User: The target is 4a-hydroxytetrahydrobiopterin dehydratase, and the binder is an antibody Fv, numbered sequentially along each chain.

Target: MLMNLAEISKRMQRLKGWALEQNSIEKIFEFSSFKRAINFVNQVADIAENKEHHPDMIISYRIVRLSLSTHSEKTVTEKDFEVAEEIDKISL

Starting design: VH: QVQLVESGGVVVQPGGSLRLSCAASGFTILLSNVHWVRQAPGKGLEWVSLIEALAGRTHYSDSVKGRFTISRDNSKNSLYLQMNSLRTEDTALYYCAKPGSSGFGISALGAWGQGTLVTVSS VL: QSVLTQPPSASGTPGQRVTISCSGSSANVGGLFLNWYQHLPGTAPKLLIYSIDKRPSGVPDRFSGSKSGTSASLAISGLQSEDEADYYCAAALGTFTLVFGGGTKLTVL

How does this design sit on the target?

Expert: The structures and effects described here come from a prediction model, so real binding may differ. VH Leu31 and Leu54 rest against the target's helix at Leu5 and Ile8, with Leu54 also reaching Leu20. VH Asn33 and Arg57 hydrogen-bond to the backbone of target Leu20 and Trp18, while VH Ile106 lies over Ala19 and Glu21.

VL Leu32 and Phe33 cover the target's sheet around Ile28, Ile58, Ile63 and Arg65, and VL Phe96 lies along Gly17 to Ala19. VL Thr95 hydrogen-bonds to the backbone of target Ile28, and VL Lys67 to Ser60. Each trial is compared with the best design so far, called the reference.

User: The first trial is VH I106N, in CDR-H3, replacing the isoleucine over target Ala19 and Glu21. Is this a worse binder than the reference?

Expert: Yes, it is predicted to bind far worse. No reliable pose emerges. Asparagine is similar in size but polar, so it probably makes a poor cover for the alanine and the glutamate's hydrocarbon stem.

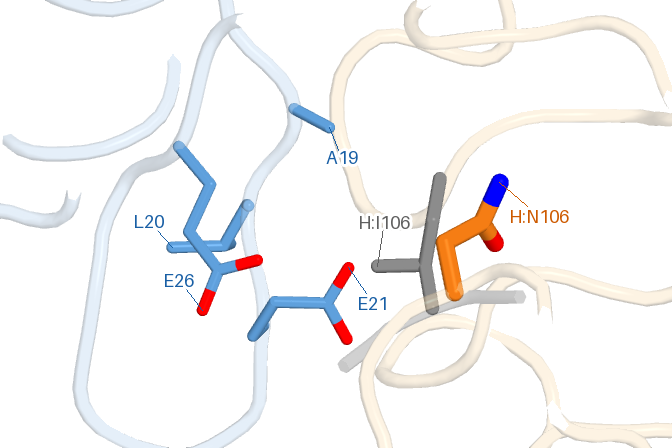
VH I106N near target Ala19, Leu20, Glu21 and Glu26, with the old side chain gray, the new one orange and target residues blue. Only one of the repeated predictions is pictured each time, with dashes for its possible hydrogen bonds; only those that persist from model to model count as bonds in the text.

User: VL G94N changes a CDR-L3 glycine that grazes target Ile28. Is it a help, a hindrance or neither?

Expert: A large hindrance, by prediction. The model cannot place the antibody with confidence. A side chain here might disturb the loop carrying VL Thr95 and Phe96, though so faint a contact explains little.

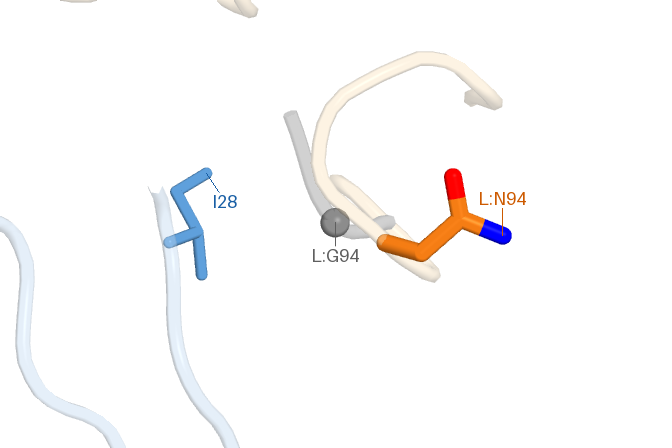
VL G94N beside target Ile28.

User: Next, VH G105D comes with VL G94S. The first glycine skims target Glu21 and Glu26, the second Ile28. Gain, loss or neutral?

Expert: A large predicted loss, with no dependable pose. An aspartate near those glutamates could be repelled, but the two mutations come together, so neither can be singled out.

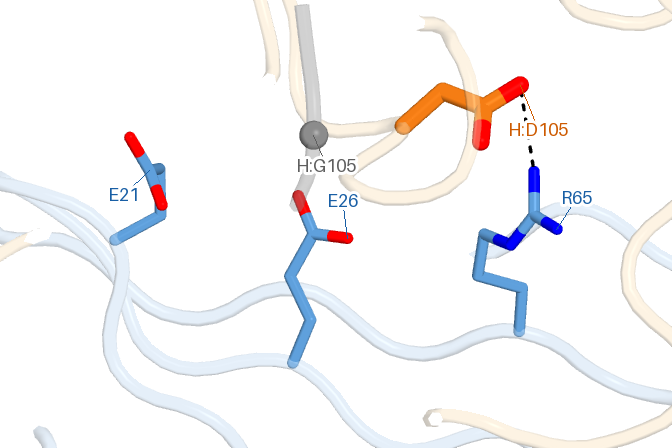
VH G105D with target Glu21, Glu26 and Arg65.

User: Now VL G31R is paired with VL G94N. Gly31, in CDR-L1, lightly touches target Ser60, as Gly94 does Ile28. Should this count as a gain-of-binding variant?

Expert: Yes, it is predicted to gain binding, and both mutations enter the reference. Arg31 and Asn94 still only brush those residues, while VH Leu54 adds contact with target Ser9. Since G94N alone fares badly, Arg31 makes the difference in this pairing, although the contacts do not show how.

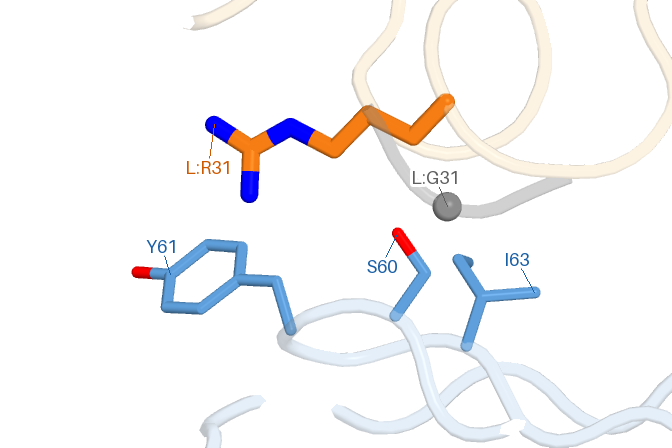
VL G31R with target Ser60, Tyr61 and Ile63.

User: What about VL R31G with VL T95N? Arg31 grazes target Ser60, and Thr95 hydrogen-bonds to the Ile28 backbone. Does this bind worse?

Expert: Yes, far worse in the prediction, and no trustworthy pose remains. Losing threonine's hydroxyl may matter, but this variant also restores Gly31 alongside Asn94, already a poor combination. The blame cannot be pinned on T95N.

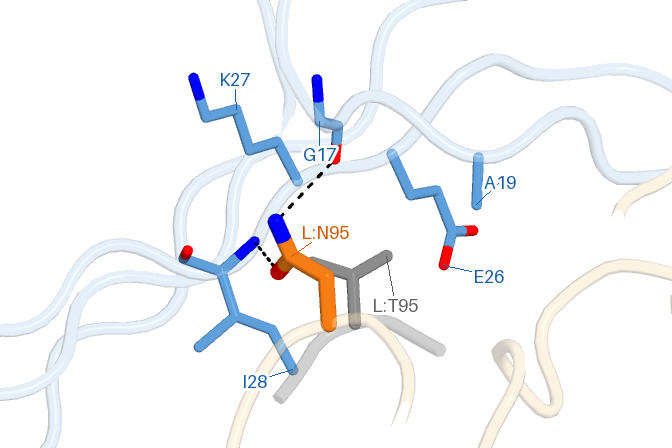
VL T95N with target Gly17, Ala19, Glu26, Lys27 and Ile28.

User: VH L54T alters the CDR-H2 leucine nestled against target Ile8, Ser9 and Leu20. What is your verdict?

Expert: It is expected to be a major hindrance. The model finds no convincing placement. Threonine is shorter and carries a hydroxyl, which probably suits this largely hydrophobic spot between helix and strand poorly.

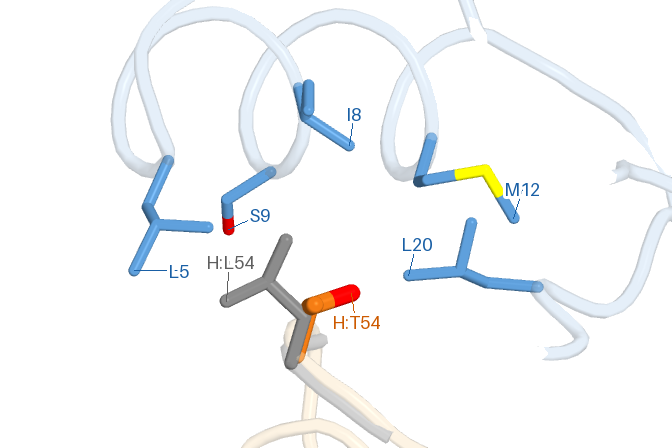
VH L54T laid onto the earlier design's pose, with target Leu5, Ile8, Ser9, Met12 and Leu20.

User: VH N33E replaces the CDR-H1 asparagine that hydrogen-bonds to the backbone of target Leu20. How would you label it?

Expert: A heavy computed loss. Glu33 only skims target Ala19 and Glu21. VH Arg57 loses backbone hydrogen bonds to target Met12 and Trp18, and VH Ser102 its bond to Gln22, despite some new packing elsewhere. Glutamate cannot donate a hydrogen bond as asparagine does, and it brings negative charge near Glu21; either could contribute.

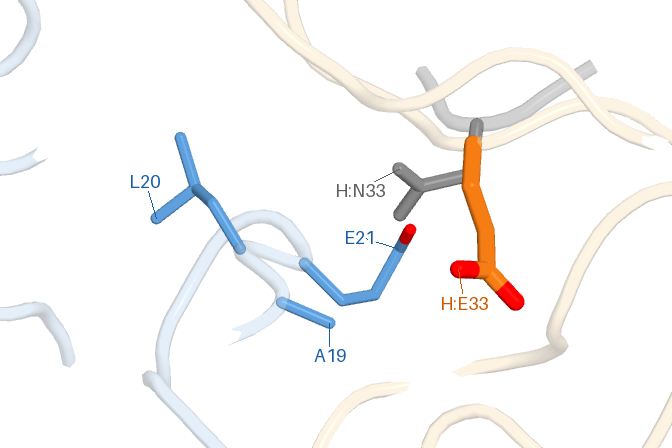
VH N33E with target Ala19, Leu20 and Glu21.

User: Consider VH L54V with VH I106T. Leu54 meets target Ile8, Ser9 and Leu20, while Ile106 covers Ala19 and Glu21 and hydrogen-bonds through its backbone to Glu26. Does the pair gain binding?

Expert: No, it is predicted to lose binding. Val54 keeps leucine's partners, whereas Thr106 retains the backbone bond but gives up the packing. That casts suspicion on position 106, although the smaller valine may also cost something.

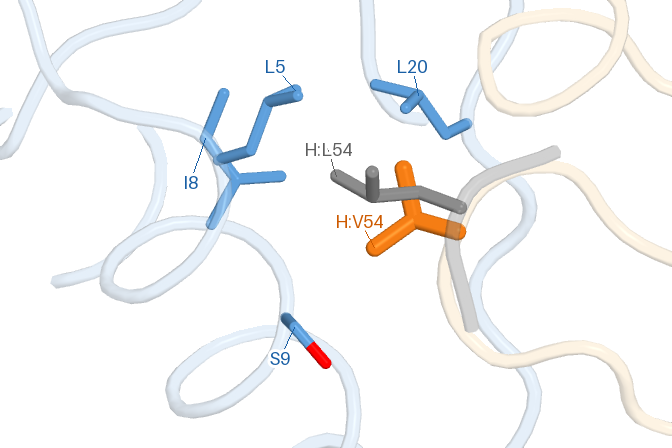
VH L54V with target Leu5, Ile8, Ser9 and Leu20.

User: In CDR-H3, VH S102T changes a serine with a backbone hydrogen bond to target Gln22. Is the result a worse binder?

Expert: No, modelled binding is about the same, and the reference stays. Thr102 has no lasting target contact, while VH Phe104 settles against target Ile58. The loop seems to trade one contact for another.

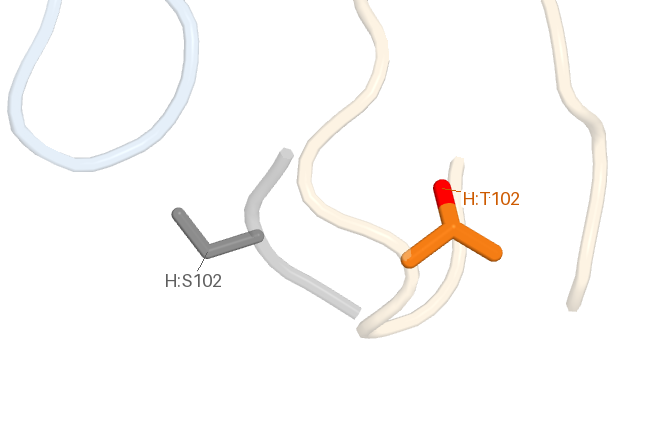
VH S102T, with the old binder laid onto the new pose and no target residue close enough to draw.

User: VH Gly100, in the same loop, also has a backbone hydrogen bond to target Gln22. Does G100L help, hinder or do neither?

Expert: It hinders predicted binding. Leu100 just brushes target Glu21, and the Gln22 bonds from VH positions 100 and 102 disappear. VH Lys98 gains a salt bridge and Asn33 a hydrogen bond to Glu21, and VH Ser101 bonds to Gln22, yet these do not compensate. Glycine may allow a loop shape that leucine strains.

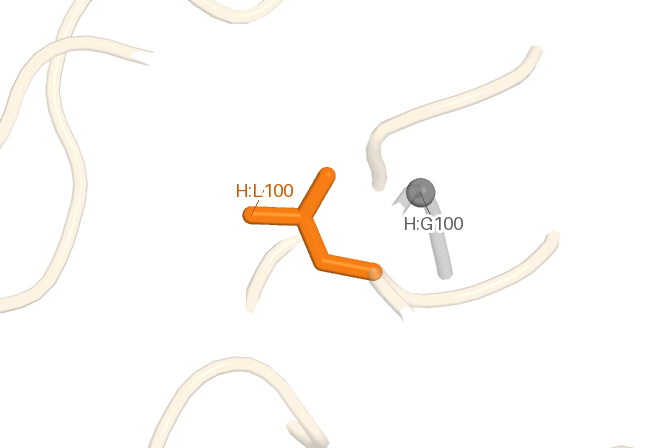
VH G100L, with no target residue close enough to draw.

User: Take VH I106L, where the isoleucine lies on target Ala19 and Glu21 and its backbone bonds to Glu26. Is that a gain, a loss or neutral?

Expert: A predicted loss. Leucine contacts target Glu21, Glu26 and Ile28, but leaves Ala19 and drops the backbone bond; VH Ser102 also releases Gln22. Together with the asparagine and threonine variants, this suggests the site needs isoleucine's shape as well as its hydrophobicity.

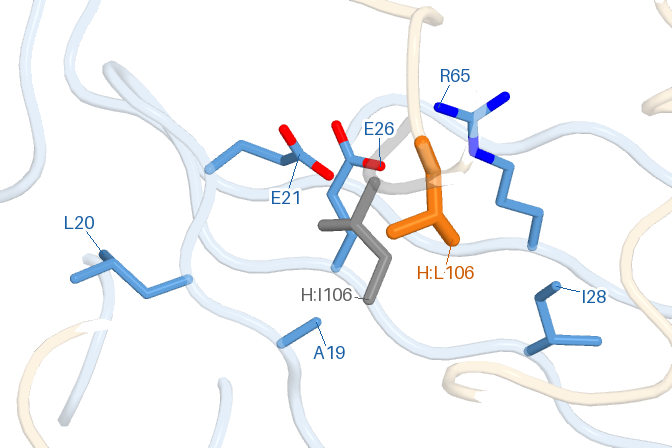
VH I106L with target Ala19, Leu20, Glu21, Glu26, Ile28 and Arg65.

User: VL N28H swaps a CDR-L1 asparagine that lightly touches target Glu30. Is it a gain-of-binding variant?

Expert: No, the predicted effect is neutral, so it is not kept. His28 grazes target Ile63 instead, and VH Ala55 picks up a backbone hydrogen bond to Gln13. Position 28 appears peripheral with either side chain.

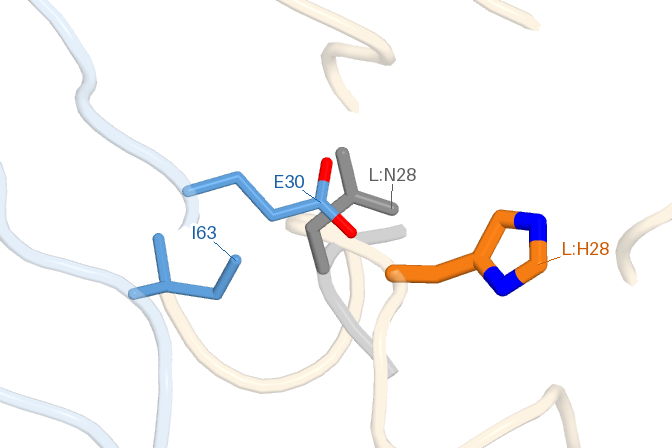
VL N28H with target Glu30 and Ile63.

User: VH L31F changes the CDR-H1 leucine resting on target Leu5. Does it bind worse than the reference?

Expert: Yes, computed binding is much worse. Phe31 still reaches Leu5, but the pose shifts. VH Arg57 loses its bonds to the backbone of target Met12 and Trp18, and VH Ser102 its bond to Gln22. The bulkier ring probably pushes the antibody out of alignment.

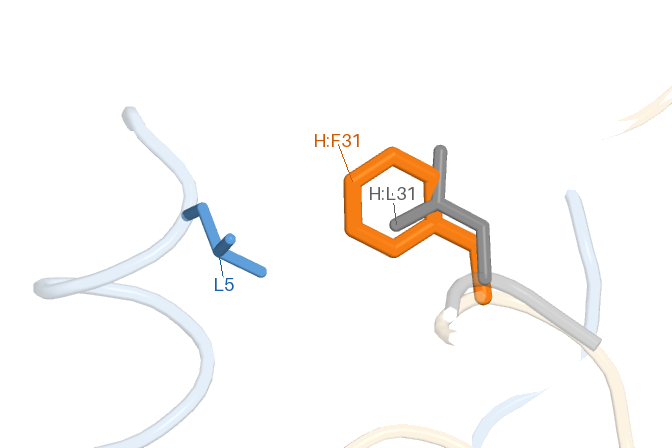
VH L31F beside target Leu5.

User: And VL R31L, at the arginine skimming target Ser60: help, hindrance or neither?

Expert: A hindrance in the prediction. Leu31 makes no persistent contact, and VH Leu54 loses target Ser9, though VL Thr95 gains Ala19. With Asn94 present, arginine outperforms both leucine and glycine. Its polarity may suit an exposed position, but the contacts leave the reason open.

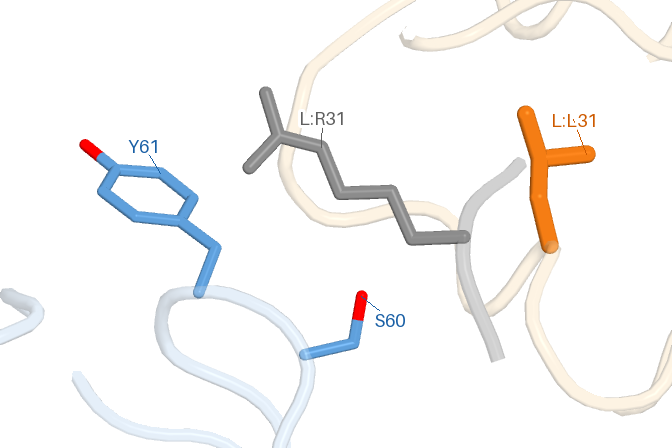
VL R31L with target Ser60 and Tyr61.

User: VL L93E changes a CDR-L3 leucine with no regular target contact. Which label does it get?

Expert: Loss, and the predicted drop is large. No reliable pose is found. Target contacts cannot explain this; the leucine may support the antibody's own loops in a way that charged glutamate cannot.

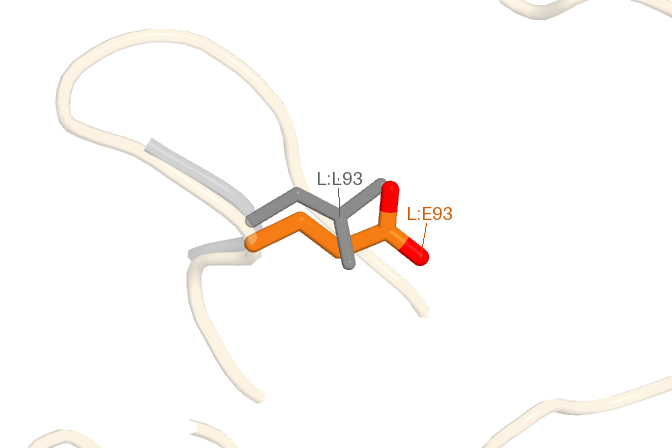
VL L93E, with no target residue close enough to draw.

User: VH S107L changes a CDR-H3 serine that also has no regular target contact. Does it gain binding?

Expert: Yes, it is predicted to gain, and it joins the reference. Leu107 itself stays off the target, but the backbones of VH Gly103, Phe104 and Gly105 now hydrogen-bond to target Glu21, while VH Ser102 gives up its bond to Gln22. Leucine plausibly steadies a loop shape that cradles the glutamate.

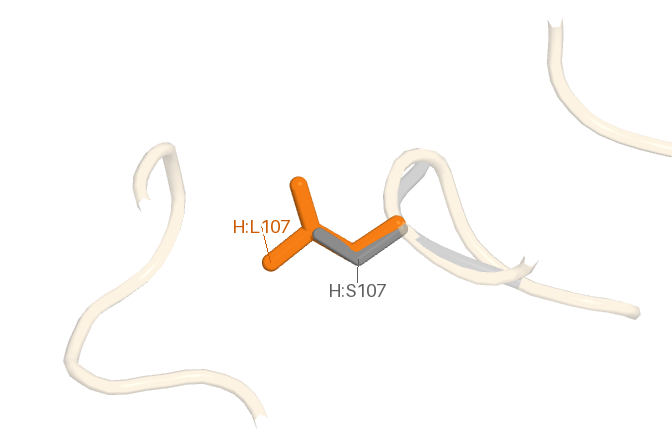
VH S107L, with no target residue close enough to draw.

User: VH A55I replaces a CDR-H2 alanine that only brushes target Ser9, Met12 and Gln13. Is this a worse binder?

Expert: No, it is expected to bind better and becomes the reference. Ile55 sits snugly against those same helix residues, probably filling space that alanine leaves open. VH Ile106 regains its backbone bond to target Glu26, while VH Arg57 loses its bond to Met12 and VH Ser102 its packing against Gln22.

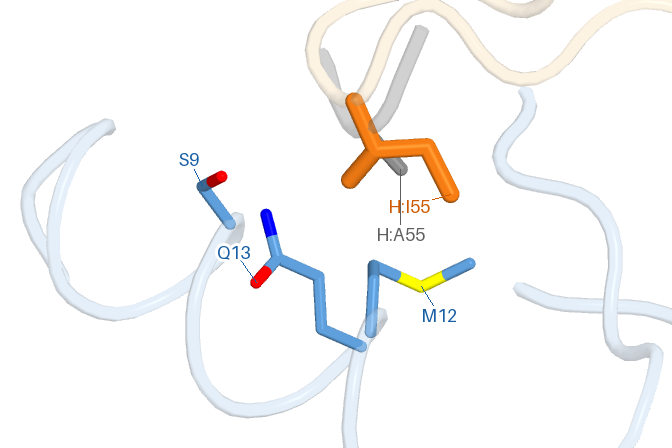
VH A55I with target Ser9, Met12 and Gln13.

User: Which design is best overall?

Expert: The one carrying VH A55I and S107L with VL G31R and G94N. It is predicted to bind far better than the starting design, with a confidently modelled interface.

Final design: VH: QVQLVESGGVVVQPGGSLRLSCAASGFTILLSNVHWVRQAPGKGLEWVSLIEALIGRTHYSDSVKGRFTISRDNSKNSLYLQMNSLRTEDTALYYCAKPGSSGFGILALGAWGQGTLVTVSS VL: QSVLTQPPSASGTPGQRVTISCSGSSANVGRLFLNWYQHLPGTAPKLLIYSIDKRPSGVPDRFSGSKSGTSASLAISGLQSEDEADYYCAAALNTFTLVFGGGTKLTVL

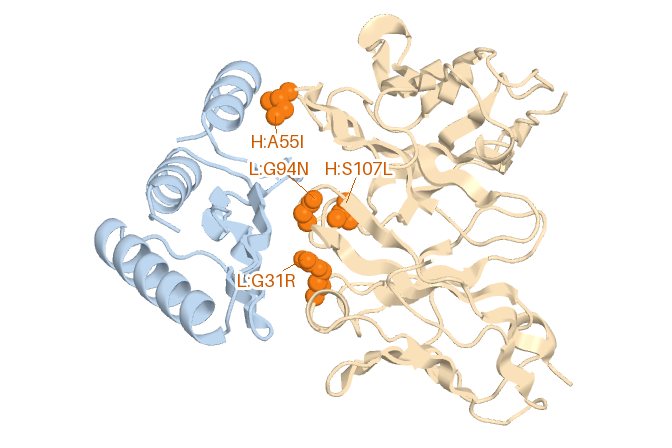
The whole final complex, with the target pale blue, the binder pale orange and side chains that differ from the start as orange spheres.

User: What does this target want from a binder?

Expert: The predictions favor aliphatic side chains along its helix: VH Leu31 on Leu5, VH Leu54 between the helix and Leu20, and VH Ile55 over Ser9, Met12 and Gln13. At the neighboring strand, they favor VH Ile106 over Ala19 and Glu21, VH Asn33 bonding to the Leu20 backbone, and a CDR-H3 backbone gathered around Glu21.

Away from close contact, they prefer VH Gly100 and Leu107, VL Leu93, and VL Arg31 alongside Asn94. VH Arg57 and VL Leu32, Phe33, Lys67, Thr95 and Phe96 also carry the modelled interface, though none is tested alone.

The predictions argue against acidic residues near target Glu21, polar replacements at VH 54 or 106, leucine at VH 106 and an aromatic ring at VH 31.